# Varying an antibody against L-rhamnose mutarotase

The target was L-rhamnose mutarotase from Lachnoclostridium phytofermentans.

Target sequence: MVRKAFKMQLFEGQAKEYEKRHNELWPEMKEMIHEYGGSNYTIFLDEETNVLYGYIELEDEEKWDKTAETEICKKWWAFMADIMETNPDNSPVSVSLKNVFHLD

Starting antibody Fv, with each chain numbered sequentially: VH: QVQLVQSGAEVKKPGSSVKVSCKASGYSAGTVIISWVRQAPGQGLEYLGIILLNTGVPNYNEKFKGRVTITADKSTSTAYMELSSLRSEDTAVYYCARSNYDGKGGLILFDVWGQGTMVTVSS VL: DVVMTQSPLSLPVTLGQPASISCRSSQSLLAINGDQRLYWFQQRPGQSPRRLIYKASNRDSGVPDRFSGSGSGTDFTLKISRVEAEDVGVYYCMQGFRRPYTFGQGTKLEIK

All structures and binding effects described here were predicted by a model, and none was measured in an experiment.

## Step 1: light Ile32 to Leu and light Phe97 to His

Light Ile32, in CDR-L1, lay against target Lys7, Met8, Gln9, Val51, Val93 and Val95, and its backbone hydrogen-bonded to Glu85. Light Phe97, in CDR-L3, touched target Gln9, Phe11 and Glu85. The variant with Leu and His in their places was built from the starting design and was predicted to be a far weaker binder.

Leu32 kept the isoleucine's contacts and added target Ser94, while His97 held only Phe11. The smaller, more polar ring may have covered this patch less well, or leucine's different branching may have fitted poorly. The pairing left the cause open.

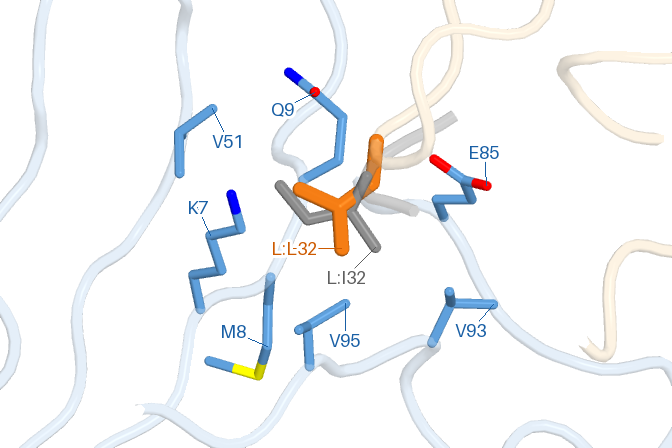
Light Ile32 to Leu, with the old side chain in gray, the new one in orange, and target Lys7, Met8, Gln9, Val51, Glu85, Val93 and Val95 in blue. Only one of the repeated predictions is pictured each time, with dashes for its possible hydrogen bonds; the text follows the consensus of the predictions, so the two can differ.

## Step 2: heavy Ile108 to Glu

Heavy Ile108, in CDR-H3, had no lasting contact with the target. With Glu there, predicted affinity held about steady, and the mutation was not kept.

Glu108 made no lasting contact either, which may be why the charge was tolerated. The pose did move: heavy Ile33 met target Pro88 and Asp89, while heavy Ile50 and Leu52 left Pro88.

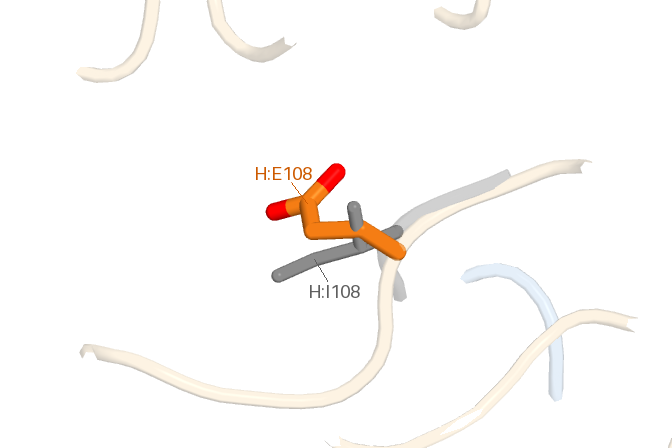
Heavy Ile108 to Glu, with the old binder laid onto the new pose and no target residue near enough to draw.

## Step 3: heavy Leu52 to Met and light Asn33 to Trp

Heavy Leu52, in CDR-H2, rested on target Pro88, and light Asn33, in CDR-L1, only grazed target Val95. Changing them to Met and Trp hurt predicted binding badly.

Both new residues touched more of the target, Met52 adding Asp89 and Trp33 lying against Lys7 and Val95. However, neighboring light Ile32 lost target Val51 and traded its backbone bond to Glu85 for one to Gln9. The bulky indole may have displaced it, though the methionine could have shared the blame.

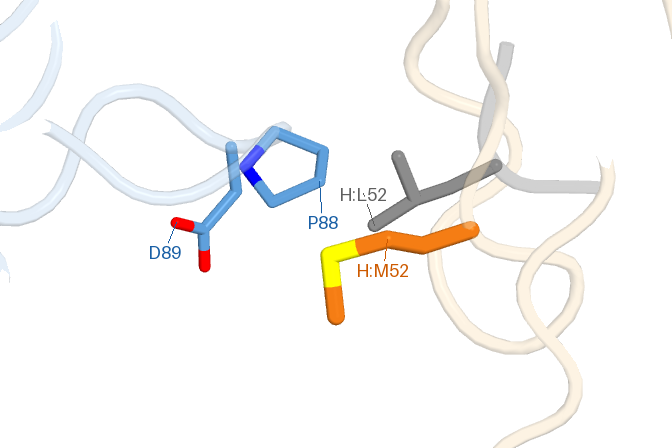
Heavy Leu52 to Met beside target Pro88 and Asp89.

## Step 4: heavy Ile50 to Met and light Asn33 to Val

Heavy Ile50, in CDR-H2, also sat against target Pro88, while light Asn33 brushed Val95. The Met and Val variant was predicted to lose affinity.

Val33 made firmer contact with target Val95, but Met50 scarcely reached Pro88. Heavy Asn59, light Arg98 and light Arg99 lost hydrogen bonds, although heavy Tyr101 gained one to target Asn87. Either mutation could have unsettled this polar network.

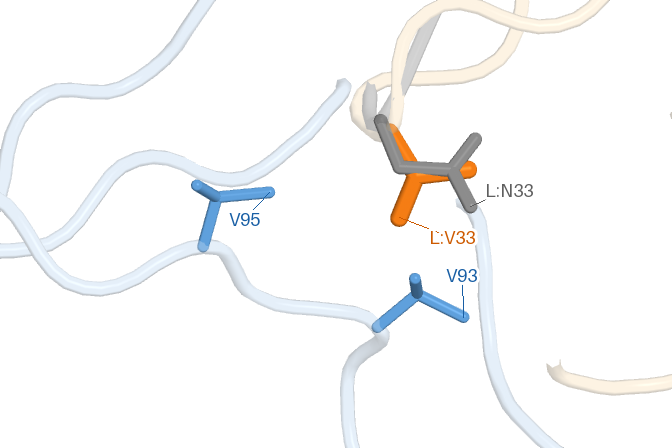
Light Asn33 to Val beside target Val93 and Val95.

## Step 5: heavy Asn59 to Met and light Arg99 to Thr

Heavy Asn59, in CDR-H2, hydrogen-bonded to target Asn90. Light Arg99, in CDR-L3, bonded to the side chain of target Thr86 and the backbone of Thr86 and Asn87. Built from the starting design, the Met and Thr variant was modelled as much the weaker binder.

The model could not place it reliably, so its contacts were unknown. Methionine lacks asparagine's amide and threonine lacks arginine's reach, so removing both polar links to the same target loop may have been too much.

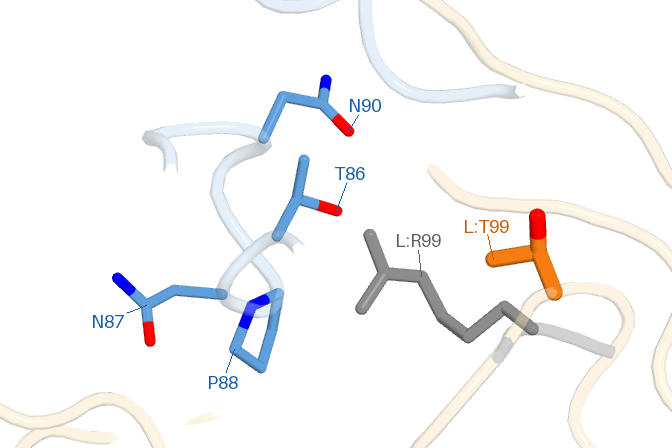
Light Arg99 to Thr, with target Thr86, Asn87, Pro88 and Asn90.

## Step 6: heavy Leu107 to Tyr

Heavy Leu107, in CDR-H3, leaned on target Pro88. With Tyr in its place, computed affinity stayed about level, and the starting design remained the best design so far.

Tyr107 touched both Pro88 and Asp89 in a shifted pose, with gains and losses elsewhere like those of step 2. An aromatic ring can cover proline much as leucine does, and the exchanges apparently balanced out.

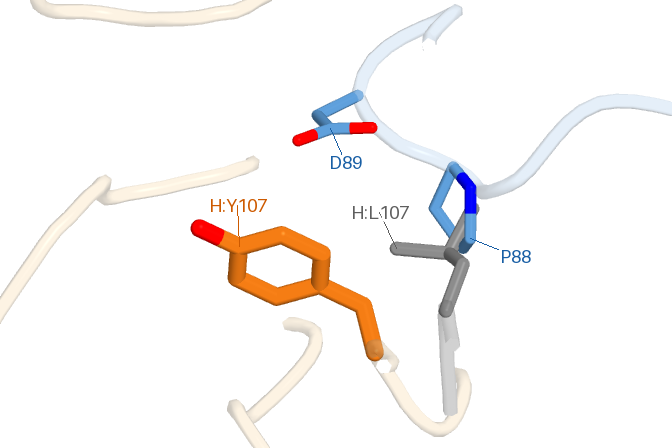
Heavy Leu107 to Tyr near target Pro88 and Asp89, with the old binder laid onto the new pose.

## Step 7: light Asn33 to Tyr

Light Asn33, with its glancing contact to target Val95, was now mutated alone. The change to Tyr sharply hurt predicted binding.

Tyr33 lay against target Val93 and Val95 and hydrogen-bonded to the backbone of Ser94. Meanwhile, light Ile32 lost target Lys7, Val51 and its backbone bond to Glu85. As with tryptophan, a large ring seemed to win its contacts at the expense of a more valuable neighbor.

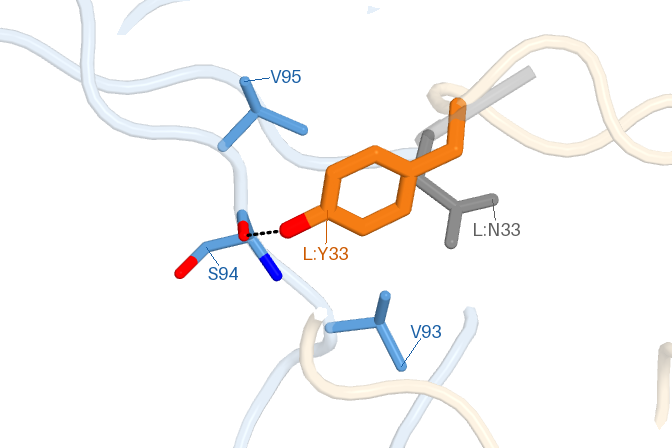
Light Asn33 to Tyr beside target Val93, Ser94 and Val95.

## Step 8: heavy Asn54 to Asp and heavy Asn100 to Asp

Neither heavy Asn54, in CDR-H2, nor heavy Asn100, in CDR-H3, touched the target consistently. The double Asp variant was predicted to gain affinity and became the best design so far, carrying both mutations forward.

The aspartates made no steady contacts either, so contacts did not explain the gain. Asp adds negative charge with little change in shape, and longer-range attraction to target lysines was one possibility. Neither mutation could be credited alone.

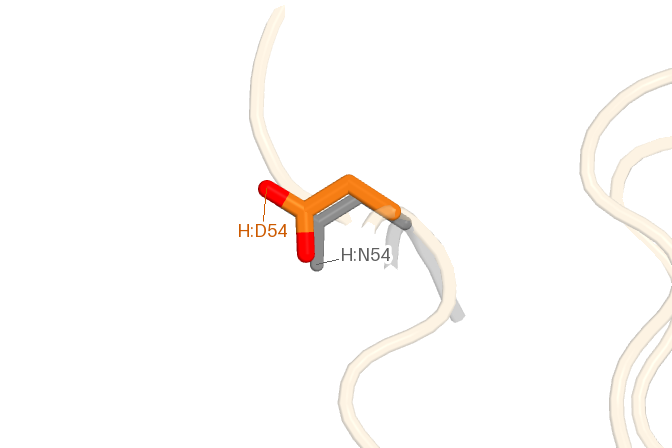
Heavy Asn54 to Asp, with no target residue near enough to draw.

## Step 9: light Phe97 to Arg and light Arg99 to Leu

Light Phe97 covered target Gln9, Phe11 and Glu85, and light Arg99 hydrogen-bonded to Thr86 and Asn87. The Arg and Leu variant, built from the step 8 design, was predicted to be neither stronger nor weaker and was set aside.

Arg97 formed a salt bridge with target Glu85, and Leu99 touched Ala81. The pose shifted, bringing heavy Leu52 to target Lys74 and Asp89. These gains may have offset the lost hydrogen bonds, suggesting that neither original residue was indispensable.

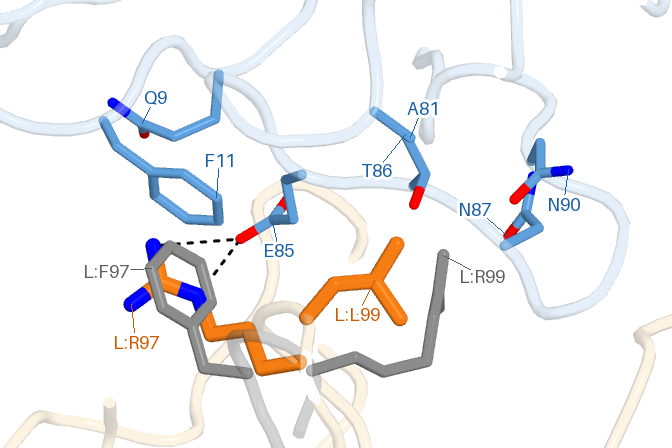
Light Phe97 to Arg and light Arg99 to Leu, with target Gln9, Phe11, Ala81, Glu85, Thr86, Asn87 and Asn90.

## Step 10: heavy Gly106 to Asn and light Phe97 to Ile

Heavy Gly106, in CDR-H3, had no stable target contact, while light Phe97 still met Gln9, Phe11 and Glu85. With Asn and Ile in their places, predicted affinity rose slightly, and both mutations were kept.

Asn106 made no stable contact, and Ile97 touched only target Glu85. The pose moved, with heavy Leu52 leaving target Pro88 for Lys74 and Asp89, and heavy Ile33 also reaching Asp89. Heavy Ile50 lost Pro88, and heavy Asn59 lost its bond to Asn90. The small benefit may have come from this reseating, which either mutation could have caused.

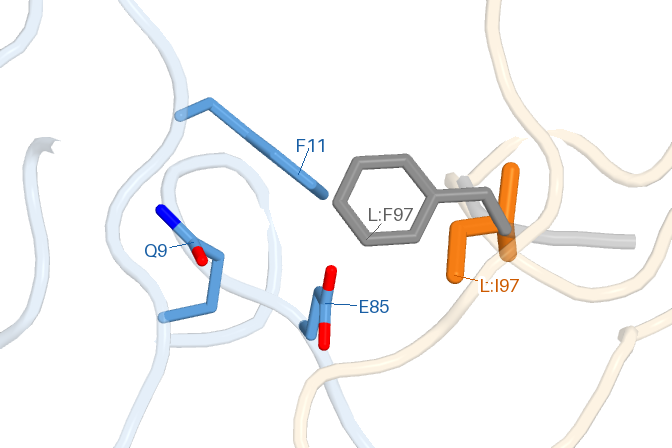
Light Phe97 to Ile, with target Gln9, Phe11 and Glu85.

## Step 11: heavy Thr55 to Val

In the new pose, heavy Thr55 of CDR-H2 touched Glu71 on a target helix. The change to Val helped predicted binding and gave the best design so far.

Val55 kept target Glu71 and added Lys74. Valine has nearly threonine's shape, with a methyl replacing the hydroxyl, so it probably sat better against the hydrocarbon stems of these charged side chains.

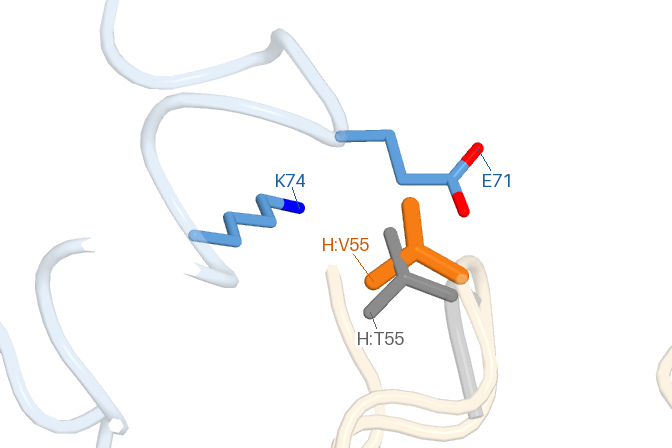
Heavy Thr55 to Val beside target Glu71 and Lys74.

## Step 12: light Leu30 to His

Light Leu30, in CDR-L1, only skimmed target Glu85. The His variant was expected to keep about the same affinity and was not carried forward.

His30 was just as marginal a contact, suggesting a tolerant position at the rim. Elsewhere, heavy Thr31 lost a hydrogen bond to target Lys74 and heavy Val55 lost Glu71, at no evident cost.

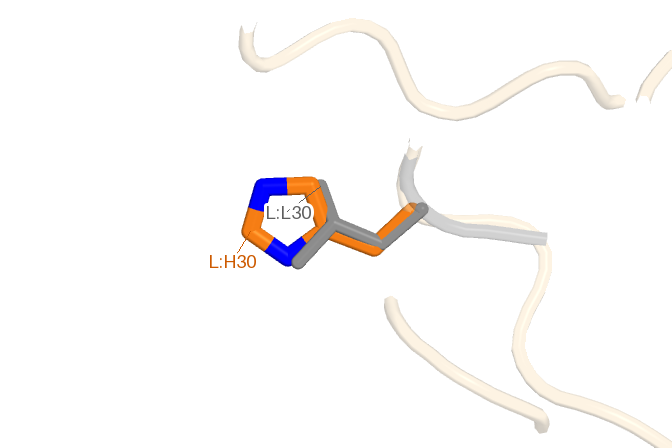
Light Leu30 to His, with no target residue near enough to draw.

## Step 13: heavy Leu52 to Tyr and light Ala31 to Ser

Heavy Leu52 now lay against target Lys74 and Asp89, and light Ala31, in CDR-L1, grazed Glu85. Built from the step 11 design, the Tyr and Ser variant was predicted to be a far weaker binder.

Ser31 gained a hydrogen bond to target Glu85, but Tyr52 hardly touched Lys74. That lysine also lost its hydrogen bond to heavy Thr31 and a salt bridge that had by then formed with heavy Asp54. The larger ring may have disrupted this cluster, although the serine could have contributed, since adjacent light Ile32 lost target Met8.

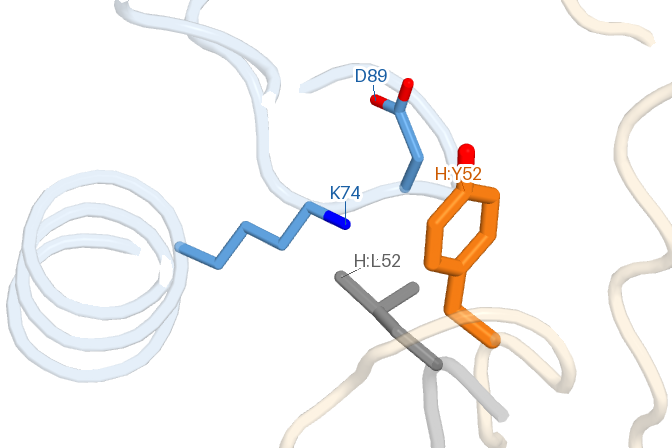
Heavy Leu52 to Tyr, with target Lys74 and Asp89.

## Step 14: heavy Val55 to Arg and heavy Leu107 to Asn

Heavy Val55 rested on target Glu71 and Lys74, and heavy Leu107 on Pro88 and Asp89. With Arg and Asn substituted, computed affinity fell steeply.

Arg55 hydrogen-bonded to the backbone of target Glu69 but put its positive charge beside Lys74, which lost contact with heavy Thr31 and Leu52. Asn107 only brushed Pro88. Charge repulsion and the loss of nonpolar cover on the proline were both plausible causes.

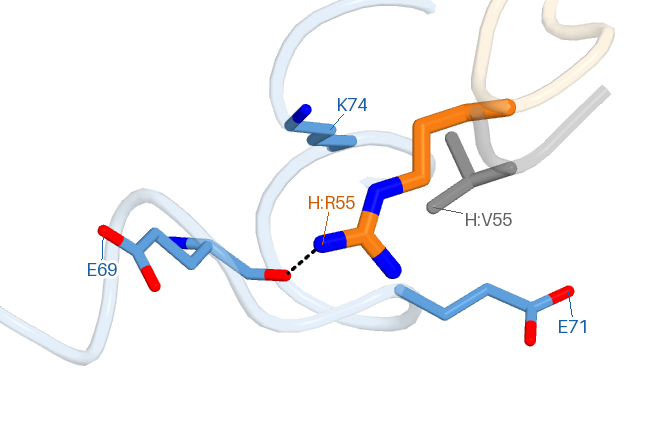
Heavy Val55 to Arg, with target Glu69, Glu71 and Lys74.

## The final design

The best design overall came from step 11 and was predicted to bind far more strongly than the start. It carried heavy Asn54 to Asp, Thr55 to Val, Asn100 to Asp and Gly106 to Asn, plus light Phe97 to Ile.

Final sequence: VH: QVQLVQSGAEVKKPGSSVKVSCKASGYSAGTVIISWVRQAPGQGLEYLGIILLDVGVPNYNEKFKGRVTITADKSTSTAYMELSSLRSEDTAVYYCARSDYDGKGNLILFDVWGQGTMVTVSS VL: DVVMTQSPLSLPVTLGQPASISCRSSQSLLAINGDQRLYWFQQRPGQSPRRLIYKASNRDSGVPDRFSGSGSGTDFTLKISRVEAEDVGVYYCMQGIRRPYTFGQGTKLEIK

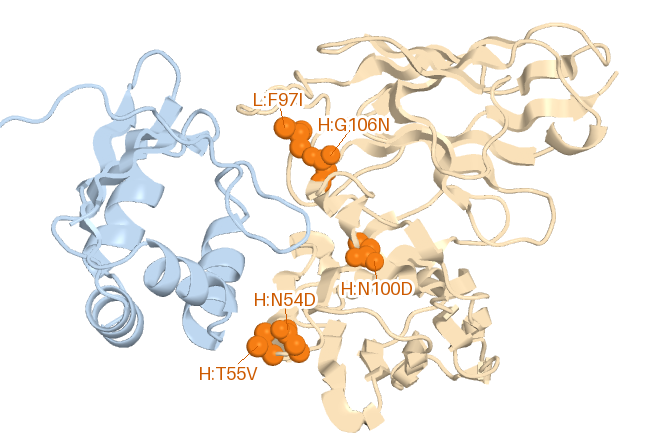
The final complex, with the target in pale blue, the binder in pale orange and the side chains that differ from the start as orange spheres.

## What this target wants from a binder

On the light chain, the predictions favored Ile32 seated against target Lys7, Met8, Gln9, Val51 and Val93, with its backbone bonded to Glu85 and a modest Asn beside it at position 33. Light Arg37 and Arg99 supplied hydrogen bonds around target Thr86 and Asn87, and light Arg98 covered Phe11. Light position 97 did not need an aromatic ring, at least alongside other mutations.

On the heavy chain, they favored surrounding target Lys74 with aliphatic Leu52 and Val55, a hydrogen bond from Thr31 and a negative charge at Asp54. Of these, only Val55 had its benefit isolated. Heavy Ile33, Leu107 and Leu109 gave nonpolar cover to the patch formed by target Pro88 and Asp89, with Tyr also tolerated at 107.

The clearest thing to avoid was a large aromatic at light position 33. Paired mutations also cautioned against a ring at heavy 52, a positive charge at heavy 55, a small polar residue at heavy 107, and giving up heavy Asn59 and light Arg99 together. Extra contacts at a mutated position did not improve predicted binding when the residues around it lost their own.